# Editing an antibody Fv against a LAGLIDADG domain protein

The target was a homing endonuclease LAGLIDADG domain-containing protein from Hymenobacter sp. CRA2.

Target sequence: MAPELVISYQDALLFVKHRLTGFAHGMLKPWALEHGMNYSMLVNLKNDKIHKQTPLLLQRLLGLFGFETSPMRIQADGVPTYVFLLKDKRTVKAFRQQLQFFDATPNT

Starting Fv, numbered sequentially along each chain: VH: QVQLVQSGAEVKKPGSSVKVSCKASGYTFTIGPLNWVRQAPGQGLEWIGQIKPRSGKTNYNAKFQGRVTITVDKSTTTAYMELSSLRSEDTAVYFCAGLGFDPAGPHFAYWGQGTTVTVSS VL: DIQMTQSPSSLSASVGDRVTITCKASQDILNFLAWYQQKPGKAPKFLIYYASSSEWGVPDRFSGSGSGTDFTLTISSLQPEDFATYFCQQLYPLPLTFGQGTKLEIK

Modelled complex:
């Protein structure tokens, strides 16, 4: 595994939550329908109402938001978690720059 | 429908101040930065600064540092830009610009209609 | 600070012509570049972001390309409504900067 190509589950979740919150009012529901996704699930995701990791949902949303990823299960201090592999360092830099547009800093 | 609606035209004397408002609607105002840009007659676009509405953090173009103050009122989703010590070269149309989203990412998709500020004696 | 340099500053072309406008950044800005159209007395209208992605409703004749420092806006078959000034803008880092503009006049 190439650690420099990996984004954490928390950063992926933060990114996706902000992108979902950024939809103009009334636009998330028709977008979810267009892409065959459950609207209530997306609302629950952005509002922190999903209490387990959902790596495939995040992978799909990341892809729809321009970032193809491969979820990978890893052990962090003996606790299983997911991370996401991006294709190259330039893509990782682009992801992190987009994350910095939001009015919340990652890892604060 | 996303809208950025700015306050009306202003005529000001040199040495005074102007405060332009920008009312945003149709999206989550606190998601990311709101920017101010100006355009003098017959000239290009010049970035003045930005504010992140949730944190209140500002970043200003060094050219305007010390003369510009950008603020927000989150309850009315309105941003303000105040420029002090006005001079004739501050005569311009002032625009606010907001963050938009689509599959490729955030970008400045939404622009206010512009506010003409004329500085003359 | 990043300088954005457009070429040409102005050009005249006929309806149906292919038009190319270039923008050069003084430093690598990845693909964080936008193109805008502005008609006299109006706010800029967004056309292209992230160098090559079109805003919804933008005609297919508008296309963007490039990465790093060299970027191009192409209008494949010029229409009468395309008479305007075009700007490029880098989207990071701060301070945000614009190209000086390209005035497109129709013969």
């Amino acid at each position: 595994m190439a650690p420099e190509l990996v984004i954490s589950y928390q950063d992926a979740l933060l990114f996706v939550k902000h992108r979902l919150t950024g939809f103009a009012h009334g636009m998330l529901k028709p977008w979810a329908l267009e892409h065959g996704m459950n609207y209530s699930m997306l609302v629950n995701l952005k509002n922190d109402k999903i209490h387990k990791q959902t790596p495939l949902l995040l992978q799909r949303l990341l892809g729809l938001f321009g970032f193809e990823t491969s979820p990978m299960r890893i052990q962090a201090d003996g606790v299983p978690t997911y991370v996401f592999l991006l294709k190259d360092k330039r893509t990782v830099k682009a992801f992190r720059q987009q994350l910095q547009f939001f009015d919340a800093t990652p890892n604060t | 429908q996303v809208q950025l609606v700015q306050s009306g035209a202003e005529v000001k004397k040199p040495g005074s101040s102007v405060k332009v408002s920008c009312k945003a609607s149709g999206y989550t105002f606190t998601i990311g930065p709101l920017n101010w840009v100006r355009q003098a007659p017959g000239q290009g676009l010049e970035w003045i600064g930005q504010i992140k509405p949730r944190s209140g953090k500002t970043n200003y173009n060094a050219k305007f540092q010390g003369r510009v103050t950008i603020t927000v009122d989150k309850s009315t989703t309105t941003a303000y830009m105040e420029l002090s010590s006005l001079r004739s070269e501050d005569t311009a149309v002032y625009f606010c610009a907001g963050l938009g989203f689509d599959p490729a990412g955030p970008h400045f998709a939404y622009w206010g209609q512009g506010t003409t500020v004329t500085v003359s004696s | 600070d990043i300088q954005m340099t457009q070429s040409p500053s102005s050009l005249s072309a006929s309806v149906g012509d292919r038009v190319t406008i270039t923008c050069k950044a003084s430093q690598d800005i990845l693909n964080f570049l936008a193109w805008y159209q502005q008609k006299p007395g109006k706010a800029p209208k967004f056309l292209i972001y992230y160098a090559s992605s079109s805003e919804w409703g933008v005609p297919d004749r508008f296309s963007g390309s490039g990465s790093g420092t060299d970027f191009t806006l192409t209008i494949s078959s010029l229409q009468p409504e395309d008479f305007a000034t075009y700007f490029c803008q880098q989207l990071y880092p701060l301070p945000l900067t614009f190209g000086q503009g390209t005035k497109l006049e129709i013969k």

All structures and binding effects here were predicted by computation, and experiments might show something different.

## Candidate 1: heavy A104V

Heavy A104, in CDR-H3, hydrogen-bonded through its backbone to target Q98. Replacing it with valine was predicted to be neutral, and the starting design remained the parent.

Valine only grazed target R19 and Q98, and light Y50 lost its packing against Q98. New contacts from light L30 to target A94 and light L96 to target F101 may have compensated.

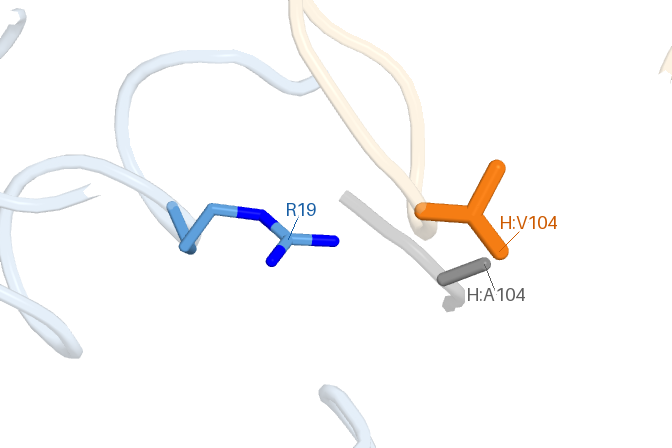
Heavy A104V near target R19, with the old side chain in gray, the new one in orange and the target residue in blue. Only one of the repeated predictions is pictured each time, with dashes for its possible hydrogen bonds; a bond that most other predictions lack is treated as absent in the text.

## Candidate 2: heavy K57G and A104F

Heavy K57 in CDR-H2 had no consistent target contact, while heavy A104 had its backbone bond to target Q98. The predicted effect of the pair was negative, and both edits were dropped.

The complex could not be modelled reliably. Phenylalanine may have been too bulky, or glycine may have loosened CDR-H2.

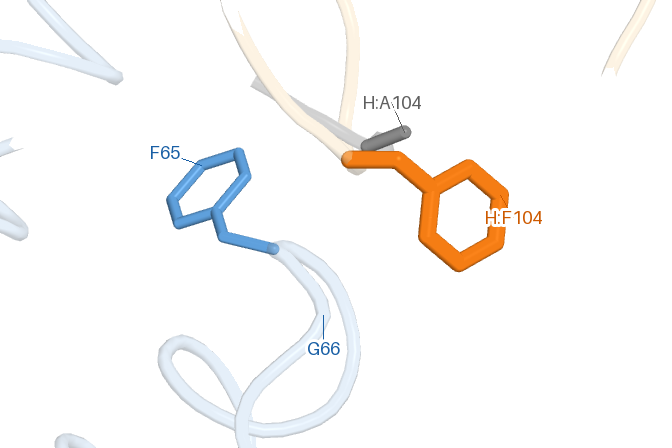
Heavy A104F with target F65 and G66.

## Candidate 3: heavy Y27R and D102G, light L30S

Heavy Y27 in CDR-H1 brushed target A24 and H25, and the backbone of heavy D102 in CDR-H3 bonded to target R19. Light L30 in CDR-L1 rested against target R90 and K93. Together, the edits were predicted to diminish binding, so the parent stood.

No dependable structure emerged. Serine would offer less nonpolar surface to those long target side chains, but its contribution was not isolated.

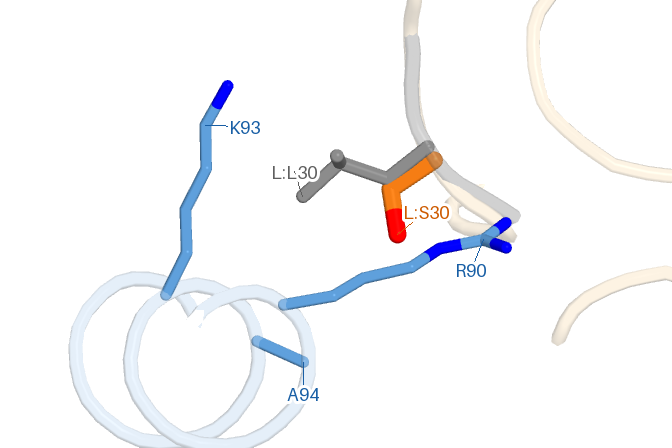
Light L30S with target R90, K93 and A94.

## Candidate 4: light L30Y and F32L

Both CDR-L1 residues lay along one target helix, light L30 against R90 and K93, and light F32 against A94, Q97 and Q98. The combination was predicted to be deleterious and was not kept.

The binder's placement was uncertain. Moving aromatic bulk from one position to the other may have spoiled the loop's fit to the helix.

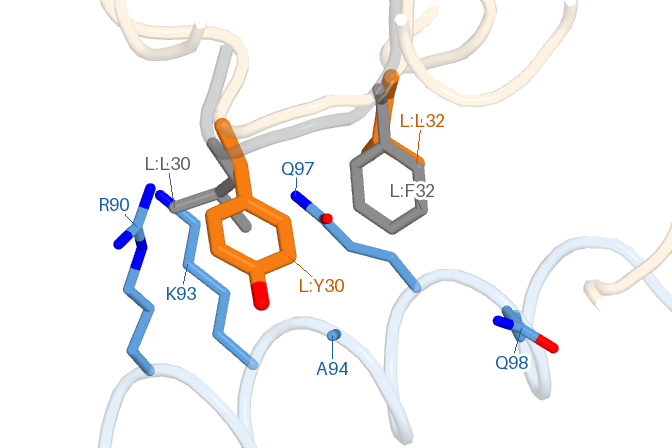
Light L30Y and F32L with target R90, K93, A94, Q97 and Q98.

## Candidate 5: heavy S55K and F101W

Heavy S55 in CDR-H2 hydrogen-bonded to target D103 through both backbone and hydroxyl. Heavy F101 in CDR-H3 sat against target G22 and F102. The edits had a negative predicted effect and were discarded.

No reliable contacts could be assigned. Lysine complements aspartate in charge but probably could not reproduce serine's short-range bond, and tryptophan may have crowded its site.

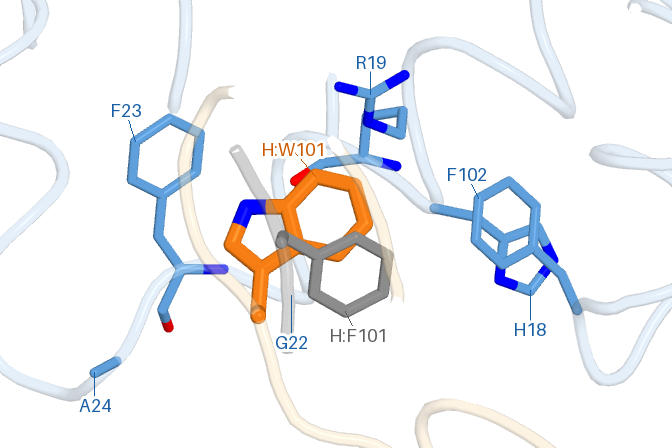
Heavy F101W with target H18, R19, G22, F23, A24 and F102.

## Candidate 6: heavy I31W and F101Q

Heavy I31 in CDR-H1 contacted target H18, T21, G22 and F102 and shared a backbone bond with D103. Heavy F101 also covered target G22 and F102. The pair was predicted to be neutral, leaving the parent in place.

Tryptophan retained isoleucine's packing partners and hydrogen-bonded to target H18 instead of D103. Glutamine lay against target G22 and F23. Light Y50 gained a bond to target Q98, and light Y92 reached target F101. These gains and losses plausibly cancelled.

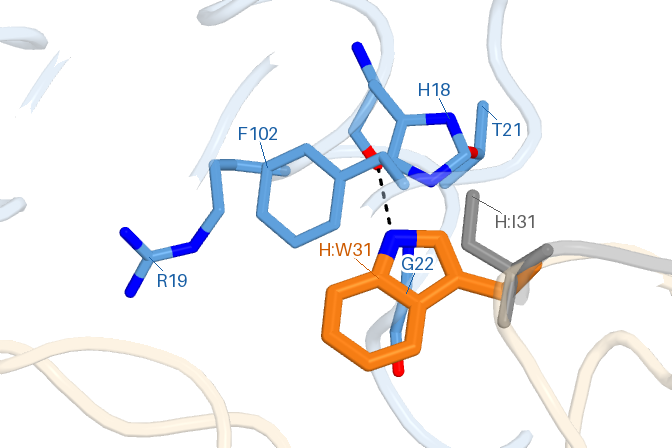
Heavy I31W with target H18, R19, T21, G22 and F102.

## Candidate 7: heavy R54Y and S55P

Heavy R54 and S55 both held target D103 with backbone and side-chain hydrogen bonds. Changing them together was predicted to diminish binding, and neither edit was retained.

The bound arrangement was unresolved. Proline lacks both a hydroxyl and a backbone NH, so it probably disrupted the bonding to target D103, although tyrosine could have contributed.

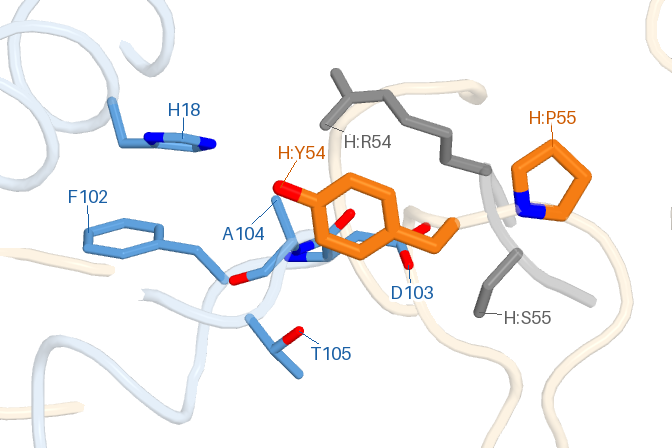
Heavy R54Y and S55P laid onto the parent's pose, with target H18, F102, D103, A104 and T105.

## Candidate 8: heavy G26L, light Y92E

Heavy G26 in CDR-H1 paired backbone to backbone with target H25, and light Y92 in CDR-L3 leaned on target Q97. This candidate was predicted to be deleterious and was set aside.

Without a trustworthy structure, the cause stayed open. Leucine may have restricted a backbone shape available to glycine, or glutamate may have been a poor substitute for an aromatic surface.

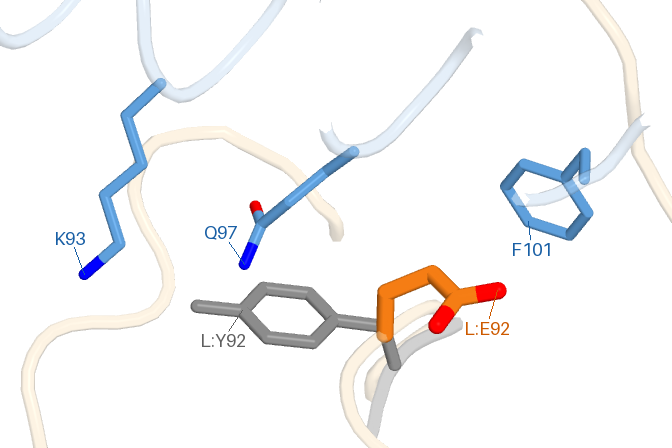
Light Y92E with target K93, Q97 and F101.

## Candidate 9: heavy S55N

Heavy S55, whose backbone and hydroxyl engaged target D103, was changed alone. The predicted effect was negative, so serine stayed.

The modelled pose was unreliable, but even a modestly larger polar residue had been disfavored. Together with the lysine and proline candidates, this suggested that target D103 suited serine's particular size and bonding geometry.

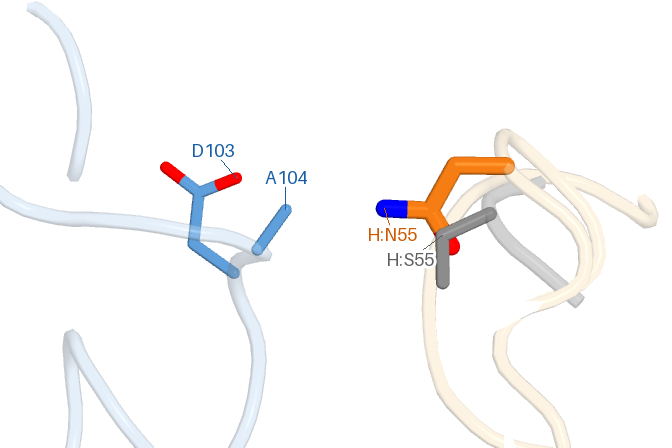
Heavy S55N with target D103 and A104.

## Candidate 10: heavy D102G

Heavy D102 bonded to target R19 through its backbone, without forming a salt bridge. Glycine was predicted to boost binding, and this candidate became the parent.

The backbone bond survived. Heavy P33 gained packing against target F101, and heavy R54 against target A104 and P106, while heavy I31 lost its contacts with target H18, T21 and D103. Removing an unpaired carboxylate may have eased burial of the loop. The result also pointed to heavy Y27R, light L30S or both as the liability in candidate 3.

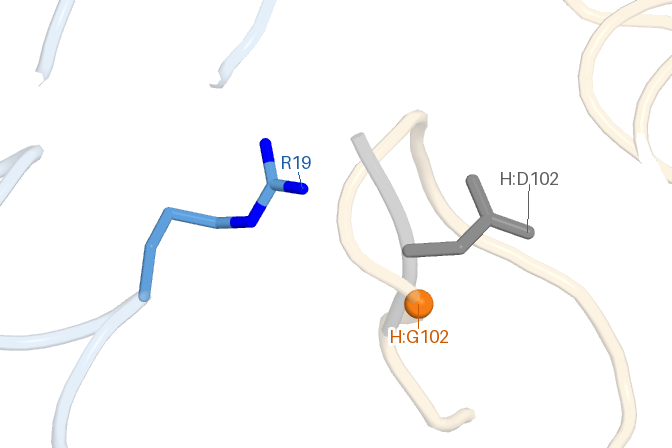
Heavy D102G with target R19.

## Candidate 11: heavy L99V, light F32Y and P93Y

In the new parent, heavy L99 in CDR-H3 contacted target F101, light F32 covered target A94 and Q98, and light P93 in CDR-L3 skimmed target Q97. The edits were predicted to be strongly deleterious and were dropped.

No convincing complex was obtained. Shorter reach toward target F101, an added hydroxyl against the helix and loss of proline's rigidity were all possible causes.

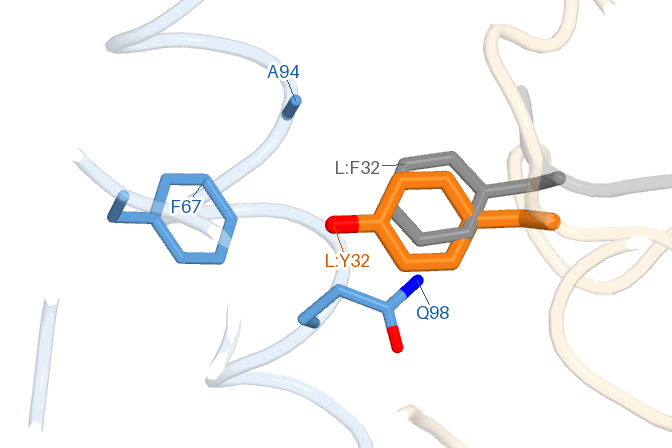
Light F32Y with target F67, A94 and Q98.

## Candidate 12: heavy I31A and G102A, light Y50N

Heavy I31 now only grazed target G22, heavy G102 bonded to target R19, and light Y50 in CDR-L2 had no persistent partner. Predicted binding was essentially unchanged, and the parent was retained.

Heavy A31 settled against target T21, while heavy A102 scarcely reached R19 and heavy R54 lost target A104. Heavy V2, G26 and T28 gained contacts with target A24, H25 and T21, respectively, perhaps offsetting those losses.

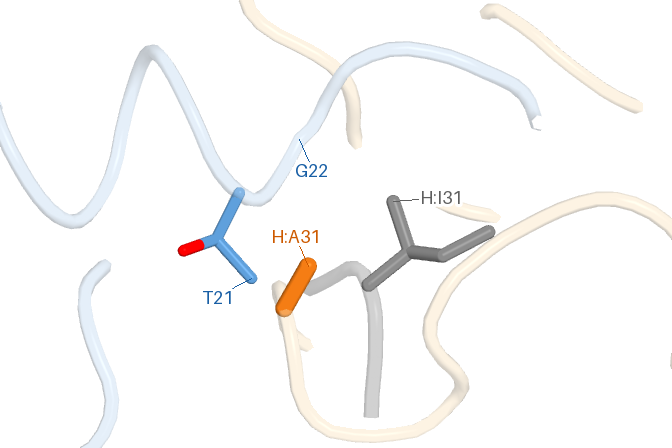
Heavy I31A with target T21 and G22.

## Candidate 13: heavy G102K, light F32H and L96W

Heavy G102 bonded to target R19, light F32 lay against target A94 and Q98, and light L96 in CDR-L3 lightly touched target F101. The set was predicted to diminish binding sharply and was rejected.

The interface could not be defined. Lysine may have been repelled by target R19, histidine may have weakened nonpolar packing, or tryptophan may have lacked room.

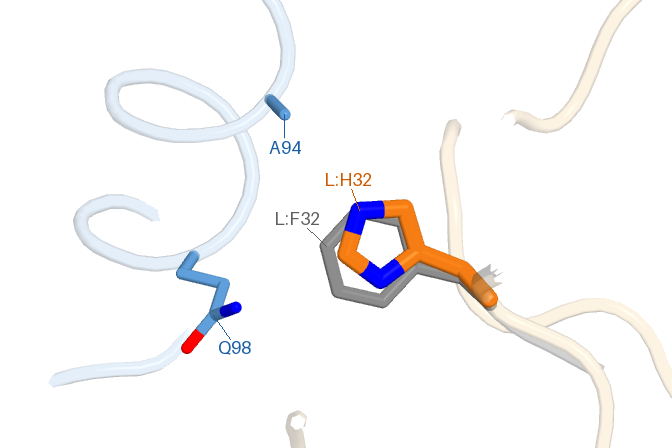
Light F32H laid onto the parent's pose, with target A94 and Q98.

## Candidate 14: heavy I31N, light F32L

Heavy I31 had only marginal contact with target G22, whereas light F32 packed against target A94 and Q98. The pair was predicted to be beneficial, and both edits joined heavy D102G in the parent.

Asparagine hydrogen-bonded to the side chain and backbone of target H18, and the backbone bond to target D103 returned. Leucine contacted target Q97 and Q98. Heavy P103 gained target F23 and W31, and heavy P106 gained target Q98, though heavy P33 lost target F101.

The amide plausibly suited the polar groups of target H18, but neither edit was tested alone. Light F32L had also appeared in candidate 4, so its partners may have decided the outcome.

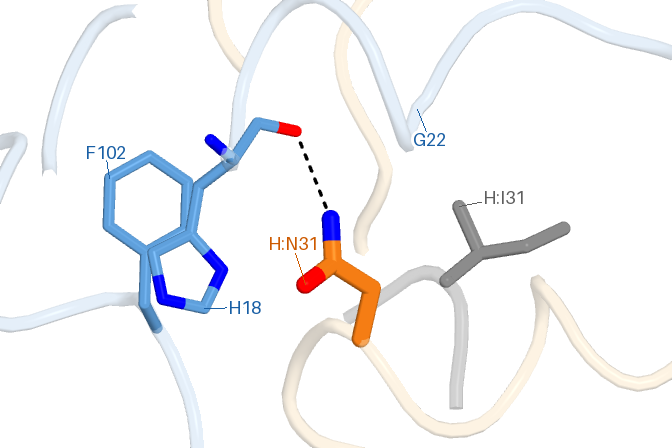
Heavy I31N with target H18, G22 and F102.

## Candidate 15: light P93N

Light P93 made no stable target contact in this parent. Asparagine had a negative predicted effect, and proline was kept.

The new residue just reached target Q97. Heavy P33 and light L96 gained packing against target F101, but heavy R54 lost its bond to target A104, and light W56 lost target M27. Proline may have mattered indirectly, by shaping CDR-L3.

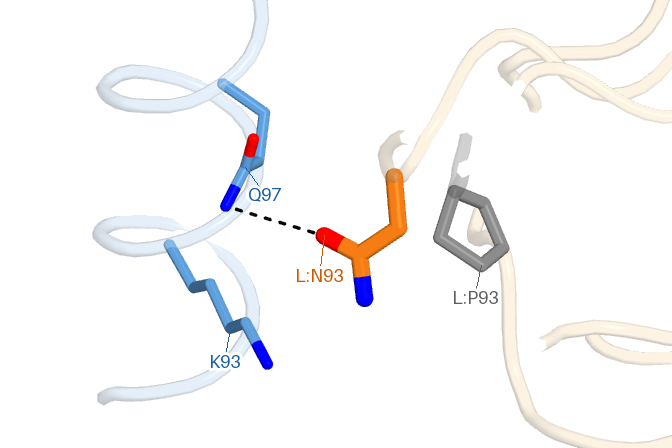
Light P93N with target K93 and Q97.

## Candidate 16: heavy T30K, light D28E and L30I

Heavy T30 in CDR-H1 brushed target D103. In CDR-L1, light D28 formed a salt bridge with target R90, and light L30 contacted target K93 and A94. The combination was predicted to be deleterious and was not carried forward.

Lysine bonded to the backbone of target F23, glutamate preserved the salt bridge, and isoleucine touched target R90, K93 and A94. Heavy N31 added packing against target T21, and light Y92 a backbone bond to target Q97. These richer contacts did not explain the decline.

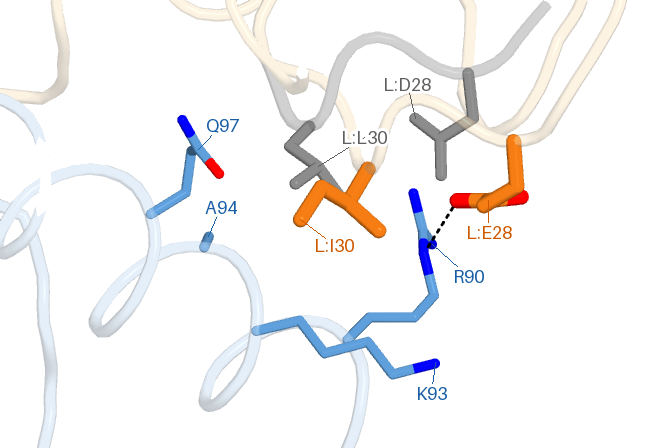
Light L30I and D28E with target R90, K93, A94 and Q97.

## Candidate 17: heavy R54L and G102N, light Y92F

Heavy R54 packed against and hydrogen-bonded to target D103 and A104, and heavy G102 had its backbone bond to target R19. Light Y92 bonded to target K93 and rested on Q97. The predicted effect was strongly positive, and all three edits were kept.

Leucine preserved the backbone bond to target D103 and packed against target D103 and P106. Asparagine bonded to both the backbone and side chain of target R19 and touched F23. Phenylalanine kept target Q97 without the K93 bond. Heavy V2, G26 and T28 engaged target A24, H25 and T21, while heavy P103 lost target F23 and W31.

A neutral amide beside target R19 and a nonpolar side chain beside target P106 were plausible advantages, though their shares could not be separated.

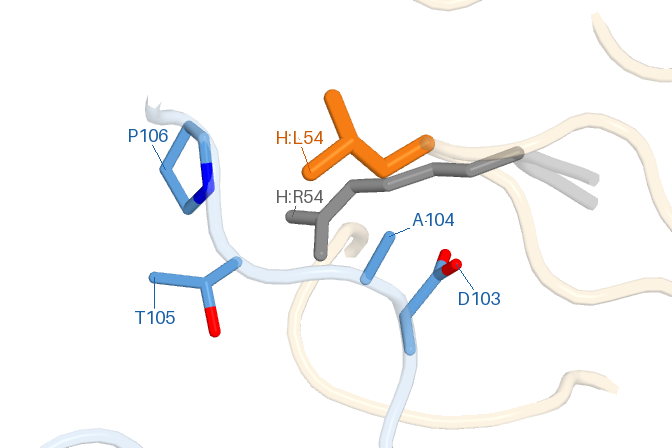
Heavy R54L with target D103, A104, T105 and P106.

## Final design and the target's preferences

Candidate 17 was the best overall, with predicted binding far better than the start. It carried heavy I31N, R54L and D102N, plus light F32L and Y92F, and its interface was modelled with confidence.

Final sequence: VH: QVQLVQSGAEVKKPGSSVKVSCKASGYTFTNGPLNWVRQAPGQGLEWIGQIKPLSGKTNYNAKFQGRVTITVDKSTTTAYMELSSLRSEDTAVYFCAGLGFNPAGPHFAYWGQGTTVTVSS VL: DIQMTQSPSSLSASVGDRVTITCKASQDILNLLAWYQQKPGKAPKFLIYYASSSEWGVPDRFSGSGSGTDFTLTISSLQPEDFATYFCQQLFPLPLTFGQGTKLEIK

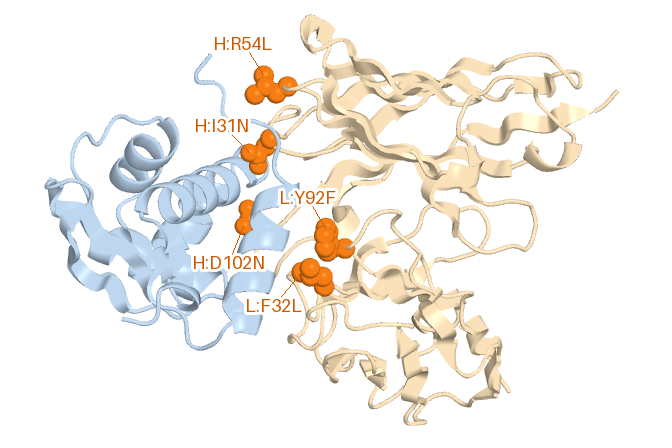
The final complex, with the target in pale blue, the binder in pale orange and side chains differing from the start as orange spheres.

On the heavy chain, the predictions favored compact, neutral hydrogen-bonding residues: N31 for target H18, N102 for target R19 and S55 for target D103. Heavy K52 bonded to the backbone of target Q100 and F102, and heavy G26 to that of target H25. Nonpolar packing complemented these bonds, with heavy L54 against target P106, and heavy L99, F101 and P106 joining light L91 around target F101.

On the light chain, they favored an acidic D28 opposite target R90, and hydrophobic L30, L32 and F92 along the target helix from K93 to Q98.

The clearest edits to avoid were asparagine in place of heavy S55 or light P93. Charge at heavy 102 also appeared unfavorable, although lysine was tested only in combination. The same doubt applied to aromatic bulk at heavy 104, glutamate at light 92 and replacements for light L30.